Interviewer: The target is a DRTGG domain from Eubacteriales: MTVGQLIRKGLFGVLNSGNEDSVISNVFSCDLLSLAMTKDLNGCAWFTVIGNVNTIAVAAHTGASCVVLCEKVKPDADALLKAQEHNIALFVSDKPVFDSAAELYAITDV

The starting design is a 77-residue minibinder: NQSRRRGELPPEDAMMIMRALVAEQMDLVQAEADRNGYSPGEIEAEMERRLRQISEKFGPDFPAETMIRIYREFAAQ

The predicted pose of the binder on its target:
């Protein structure tokens, strides 16, 4: 599945489209930046409740395909600008982290 | 200006991530200090130890001395 396909499915609200050709092949969830930085997130959709600019910078550094802010978390203005700058797809979900990740996982071809 | 894995991180992004890592470690160390009754000096020593370990793990974009300076700035506020 690509970011563009996820946008078109309408599963999550879209705050920034990012690189719509980016492949989503797995889900990831963690709210500690120091742990997220240990990962190769290439091909991952990152589900978190941390909506600040640092999440986006780490997503860009680790190669995440997108970030999904769960629990109706709204990104800080700087986070949205940083996502636009790095071409990182940014979504919102009104559900908890696990439920949001499970929904995306259920519609991936695994 | 786009970030890449290891060694290609723009300096402004590296600084922003270092500030976030310091703040995260301060919260974790404070929770441990509250549980174990650390003195202010023990908190400082634990922070410096953790920040040096982070620098060793994540490489030259995350210099320990920069993160320790950030910690001292945050602690002085």
């Amino acid at each position: 599945m690509t970011v563009g396909q996820l946008i078109r499915k309408g599963l999550f609200g879209v705050l920034n489209s990012g690189n719509e050709d980016s492949v989503i092949s797995n889900v990831f969830s963690c709210d500690l930046l120091s742990l997220a930085m240990t990962k190769d997130l290439n091909g991952c959709a990152w589900f978190t409740v941390i909506g600040n600019v640092n999440t986006i910078a780490v997503a860009a550094h680790t190669g995440a395909s997108c970030v999904v802010l769960c629990e109706k978390v709204k990104p800080d203005a700087d986070a949205l600008l940083k996502a636009q700058e790095h071409n990182i797809a940014l979504f919102v979900s009104d559900k908890p982290v696990f439920d949001s990740a499970a929904e995306l996982y259920a519609i991936t071809d695994v | 200006n786009q970030s890449r894995r290891r060694g290609e991180l723009p300096p402004e992004d590296a600084m922003m991530i270092m500030r976030a890592l310091v703040a995260e470690q301060m919260d974790l160390v404070q929770a441990e200090a509250d549980r174990n009754g650390y003195s202010p000096g023990e908190i400082e020593a634990e922070m410096e130890r953790r920040l040096r370990q982070i620098s060793e793990k994540f490489g030259p974009d995350f210099p320990a001395e920069t993160m320790i300076r950030i910690y001292r700035e945050f602690a002085a506020q």

Where do they meet?

Designer: On a mostly helical patch of the target. The binder's first helix lies against target Leu32, Leu33, Ser34, Met37, Val53, Asn54, Ala57 and Val58, and reaches Lys82 and His86. Its second helix meets target Met37 and Thr38, and its N-terminal loop passes target His61. All the structures and binding changes discussed here are computed predictions, not measurements.

Interviewer: With the starting design as the reference, what about valine in place of Leu9 and glutamate in place of Leu21?

Designer: Leu9, in the loop, rests on target His61, and Leu21, in the first helix, on target Leu33 and Ser34. The pair is predicted to impair binding. No reliable bound arrangement emerges. A charge beside Leu33 may be costly, but the two effects cannot be separated.

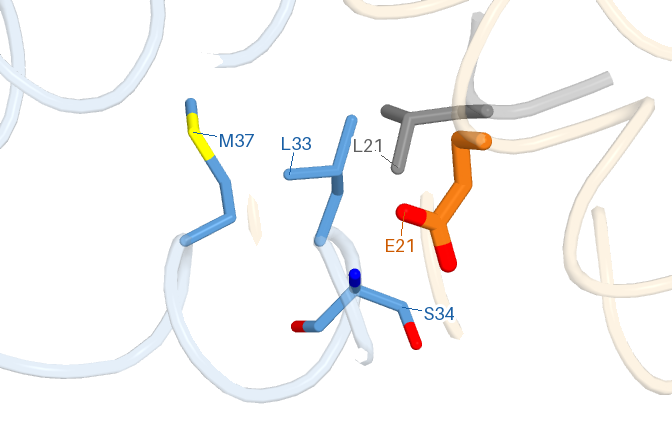
Glutamate in place of Leu21 near target Leu33, Ser34 and Met37, with the old side chain gray, the new one orange and target residues blue. Throughout, dashed lines are the polar contacts of just the one model drawn; a bond that most other predictions lack is treated as absent in the text.

Interviewer: And glycine in place of Arg5?

Designer: This loop arginine only grazes target His61. The substitution is predicted to be tolerated, without gain, so the reference stays. Glycine makes no lasting contact, suggesting that the arginine contributes little here.

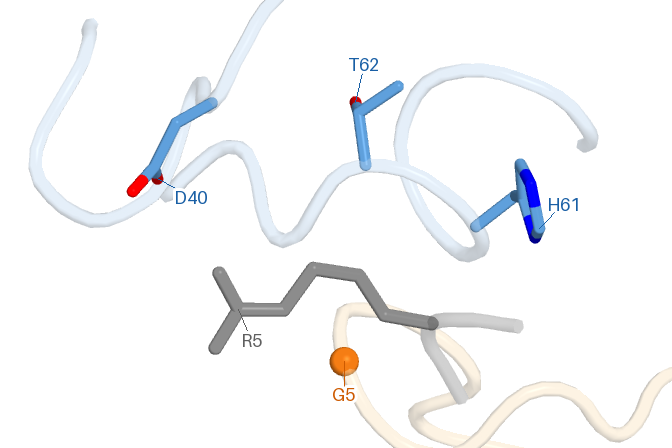
Glycine in place of Arg5, with target Asp40, His61 and Thr62.

Interviewer: What about valine in place of Leu21 with serine in place of Glu24?

Designer: Leu21 covers target Leu33 and Ser34. Glu24, a turn along the helix, lies against target Leu32 and Leu33 and hydrogen-bonds to the backbone of Leu33 and Ser34, plus the Ser34 side chain. The variant scores below the reference. Its placement is uncertain, and either shorter side chain might fail to reach its partners.

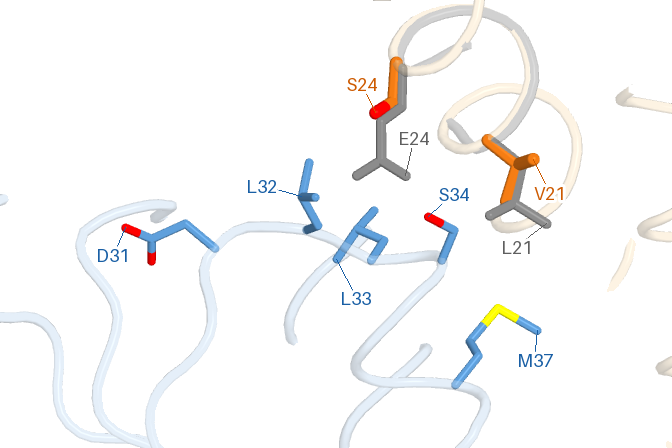
Valine in place of Leu21 and serine in place of Glu24, overlaid on the earlier pose near target Leu32, Leu33 and Ser34.

Interviewer: How does proline in place of Arg4 fare?

Designer: Arg4, in the loop, brushes target His61. Predicted binding is essentially unchanged, and the reference stands. Proline finds no steady partner, so probably little is lost or gained.

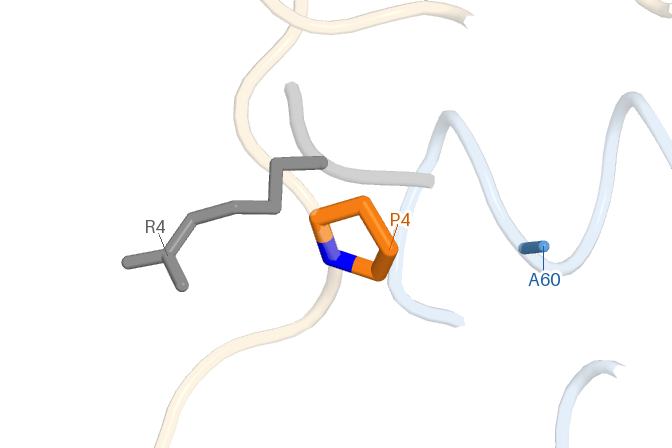
Proline in place of Arg4, with target Ala60.

Interviewer: And leucine in place of Glu24?

Designer: Glu24 supplies those hydrogen bonds to target Leu33 and Ser34. Leucine is predicted to destabilize the complex. There is no dependable structure to inspect, but a hydrocarbon side chain cannot accept hydrogen bonds, which likely matters here.

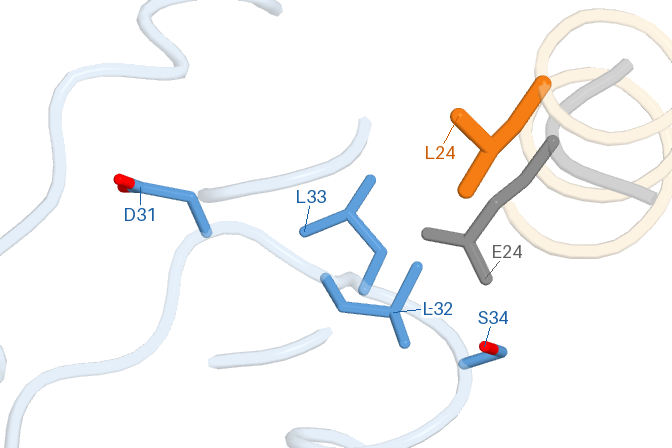
Leucine in place of Glu24, beside target Asp31, Leu32, Leu33 and Ser34.

Interviewer: What does asparagine in place of Arg5 do?

Designer: It replaces a glancing contact with target His61. The variant scores level with the reference and is not kept. Asparagine has no consistent contact, although binder Arg6 now meets target Gly63. As with glycine, the side chain here seems to matter little.

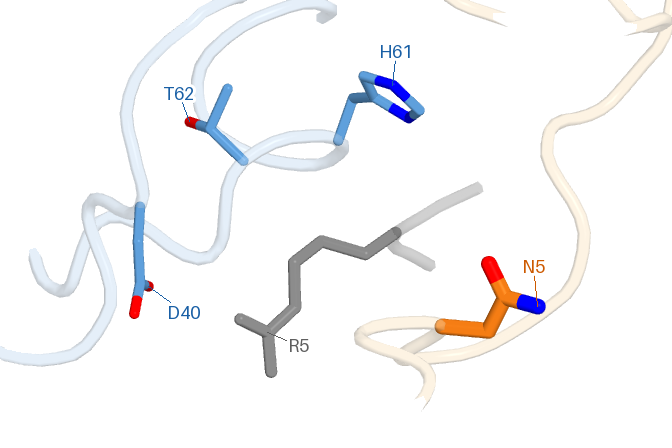
Asparagine in place of Arg5, with target Asp40, His61 and Thr62.

Interviewer: Phenylalanine in place of Ile17?

Designer: Ile17, on the first helix, sits among target Met37, Ala57 and Val58. The substitution is predicted to be damaging. The binder has no well-defined position, perhaps because the rigid ring is too bulky for this hydrophobic spot.

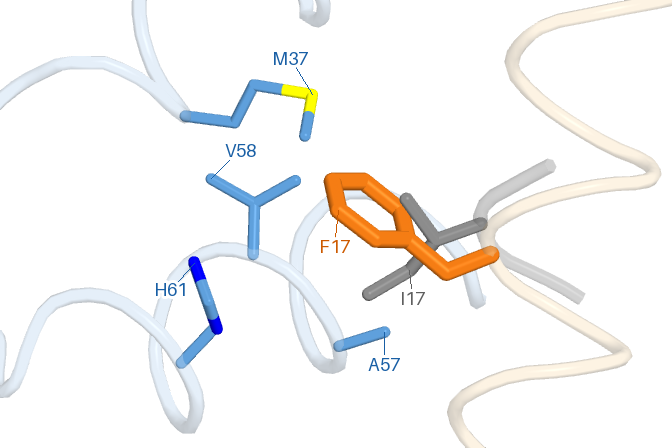
Phenylalanine in place of Ile17, among target Met37, Ala57, Val58 and His61.

Interviewer: What about proline in place of Arg4 together with histidine in place of Gly7?

Designer: Arg4 skims target His61, while Gly7, in the same loop, has no regular partner. The pair is predicted to improve binding and becomes the reference. His7 lies against target His61 and Gly63, with hydrogen bonds to His61 that include one between the backbones. Pro4 just reaches target Asn42. Since proline alone is neutral, histidine probably supplies the gain by anchoring the loop, though the two could cooperate.

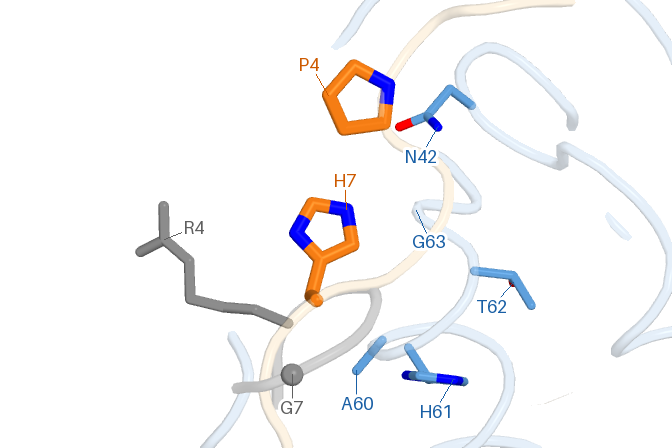
Proline in place of Arg4 and histidine in place of Gly7 near target Asn42, His61 and Gly63, with the old binder overlaid on the new pose.

Interviewer: And phenylalanine in place of Ser3?

Designer: Ser3 is a loop residue with no sustained target contact. This variant scores below the reference. Phenylalanine finds no partner either, but the backbone-to-backbone bond between binder His7 and target His61 disappears, so the cost may be indirect, through this reference's loop conformation.

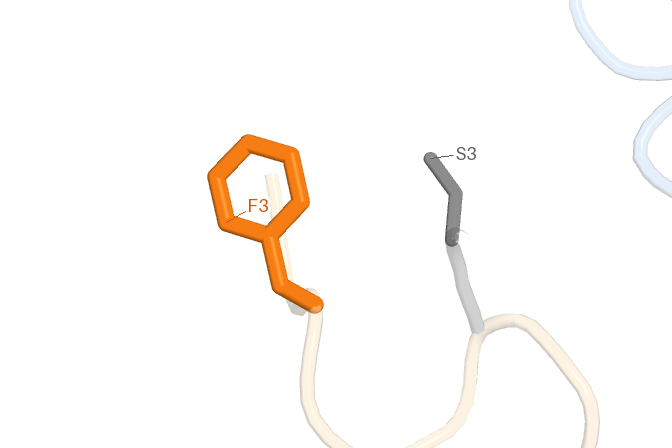
Phenylalanine in place of Ser3, with the old binder overlaid on the new pose and no target residue close enough to draw.

Interviewer: How about serine in place of His7 and tryptophan in place of Asp13?

Designer: His7 holds target His61 and touches Gly63. Asp13, on the first helix, forms a salt bridge with target Lys82 and a hydrogen bond to His86. Together the substitutions are predicted to impair binding severely. No trustworthy complex results. Two polar anchors may be lost at once, though neither substitution can take the blame alone.

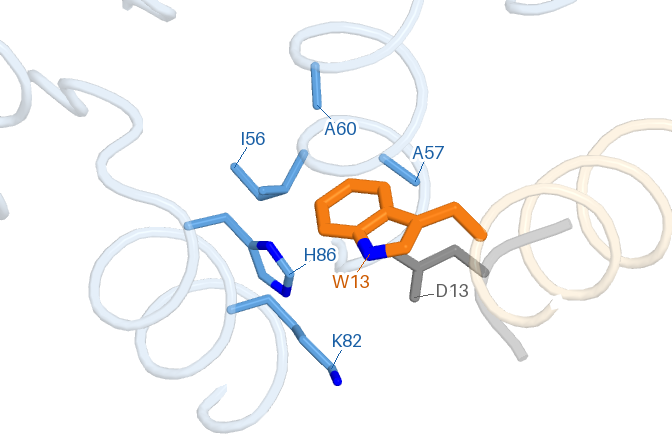
Tryptophan in place of Asp13, near target Ala57, Lys82 and His86.

Interviewer: And aspartate in place of His7?

Designer: His7 links the loop to target His61 and Gly63. Aspartate is predicted to destabilize the complex. Its contacts are unresolved, but a short, charged side chain may lack the packing that helps align the two backbones.

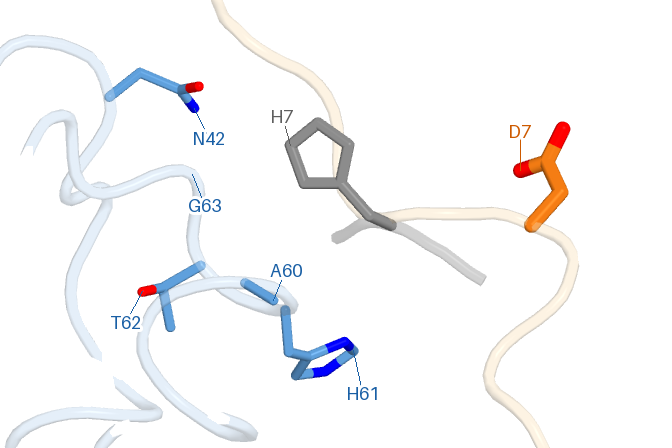
Aspartate in place of His7, overlaid on the earlier pose near target Asn42, His61 and Gly63.

Interviewer: What happens with arginine in place of Glu24?

Designer: Glu24 is hydrogen-bonded to target Leu33 and Ser34. Arginine is predicted to be highly damaging. It yields no credible docking. Backbone NH groups at the start of a target helix suit a negative acceptor, so a long, positive donor is probably a mismatch. A need for carboxylate would fit the leucine and serine variants too.

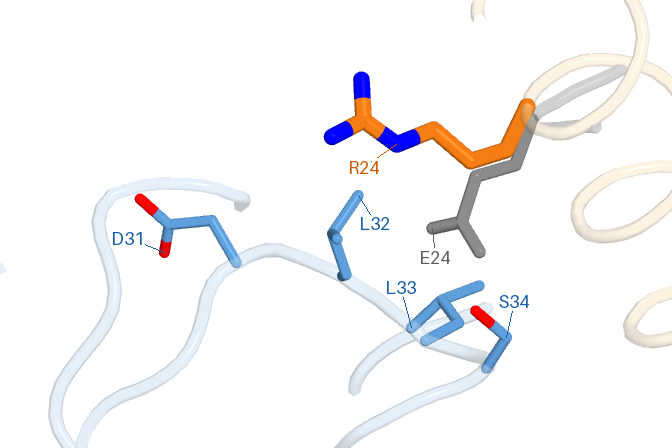
Arginine in place of Glu24, overlaid on the earlier pose beside target Asp31, Leu32, Leu33 and Ser34.

Interviewer: Alanine in place of Phe58?

Designer: In the reference, this second-helix ring presses against target Ser34, Met37 and Thr38. Alanine is predicted to improve binding greatly and is carried forward. It only brushes target Met37 and His61, but contacts appear elsewhere: binder Arg5 meets target Asn42, binder Met16 meets target Asn54, and binder Gln25 hydrogen-bonds to target Ser34. Removing the ring plausibly lets the rest of the binder settle more closely.

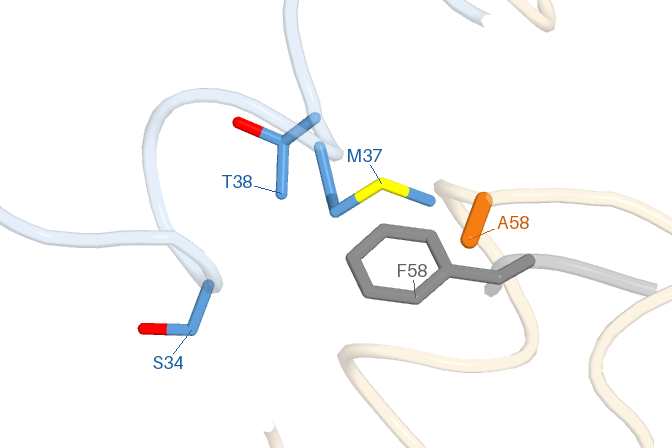
Alanine in place of Phe58, facing target Ser34, Met37 and Thr38.

Interviewer: What does phenylalanine in place of Ser3 do on this reference?

Designer: Ser3 still has no steady partner. Here the substitution is predicted to be tolerated, without benefit, so serine stays. Phenylalanine again makes no lasting contact, and its earlier cost seems to depend on the surrounding design.

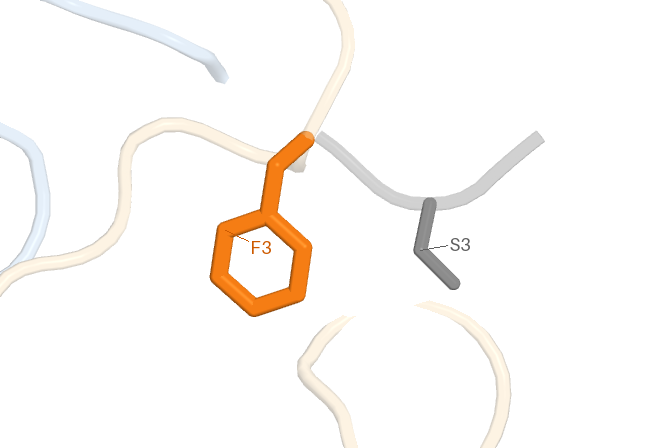
Phenylalanine in place of Ser3, with the old binder superposed on the new pose and no target residue within drawing range.

Interviewer: And tyrosine in place of Gln53?

Designer: Binder Gln53, on the second helix, has no persistent target contact. Tyrosine is predicted to be advantageous and joins the reference. It lightly touches target Thr38, while binder Leu28 now rests on target Leu32. So faint a contact hardly explains the gain, which may come partly from how the helices sit.

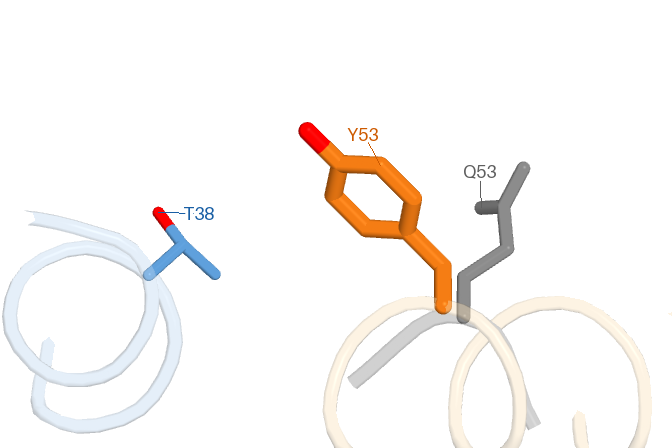
Tyrosine in place of Gln53, near target Thr38.

Interviewer: What about leucine in place of Ile17?

Designer: Ile17 contacts target Met37, Ala57 and Val58. Leucine is predicted to stabilize the complex and is kept. It retains those partners and adds target Asn54. Binder Pro10, Gln25 and Tyr53 also gain packing against target His86, Ser34 and Thr38, respectively. Moving the branch point probably improves the fit without phenylalanine's bulk.

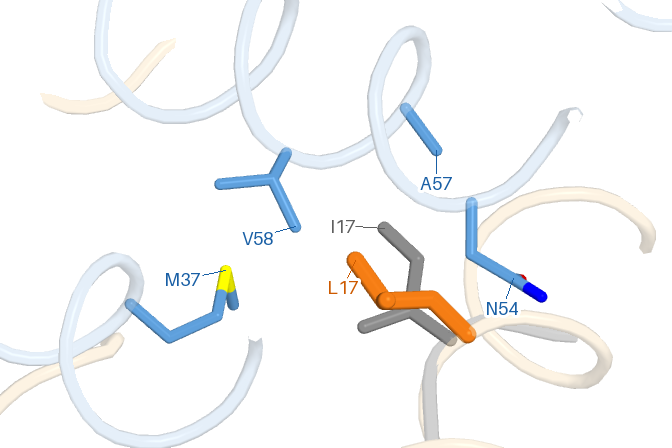
Leucine in place of Ile17, among target Met37, Asn54, Ala57 and Val58.

Interviewer: Which design ranks highest overall?

Designer: The one combining Pro4, His7, Leu17, Tyr53 and Ala58. It scores far above the start, with a confidently predicted interface. Its sequence is: NQSPRRHELPPEDAMMLMRALVAEQMDLVQAEADRNGYSPGEIEAEMERRLRYISEKAGPDFPAETMIRIYREFAAQ

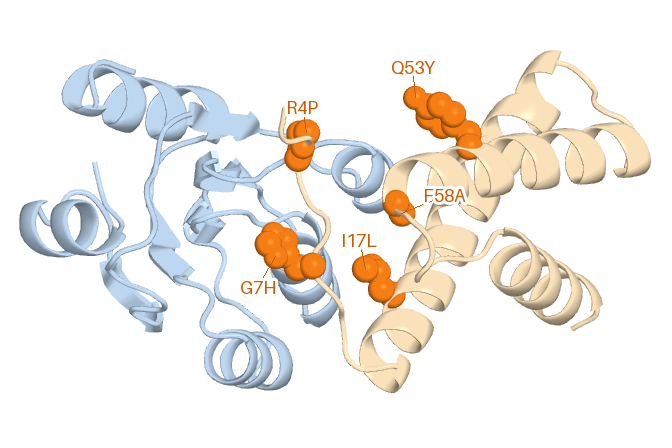
The whole final complex, with the target pale blue, the binder pale orange and side chains that differ from the start as orange spheres.

Interviewer: So what does this target want from a binder?

Designer: The predictions favor a first helix with an aliphatic center and acidic ends. Leu17 fits against target Met37, Ala57 and Val58, with Leu21 beside target Leu33. Glu24 accepts hydrogen bonds from target Leu33 and Ser34, and Asp13 pairs with target Lys82 and His86, though the evidence for Asp13 and Leu21 comes only from double substitutions. They also favor His7 holding the loop against target His61 and, on the second helix, a small residue at binder position 58 and tyrosine at 53.

They argue against aromatic bulk at binder positions 17 and 58, a hydrophobic or positive residue at 24, and aspartate at 7. Single substitutions at binder positions 3 to 5 bring no predicted gain.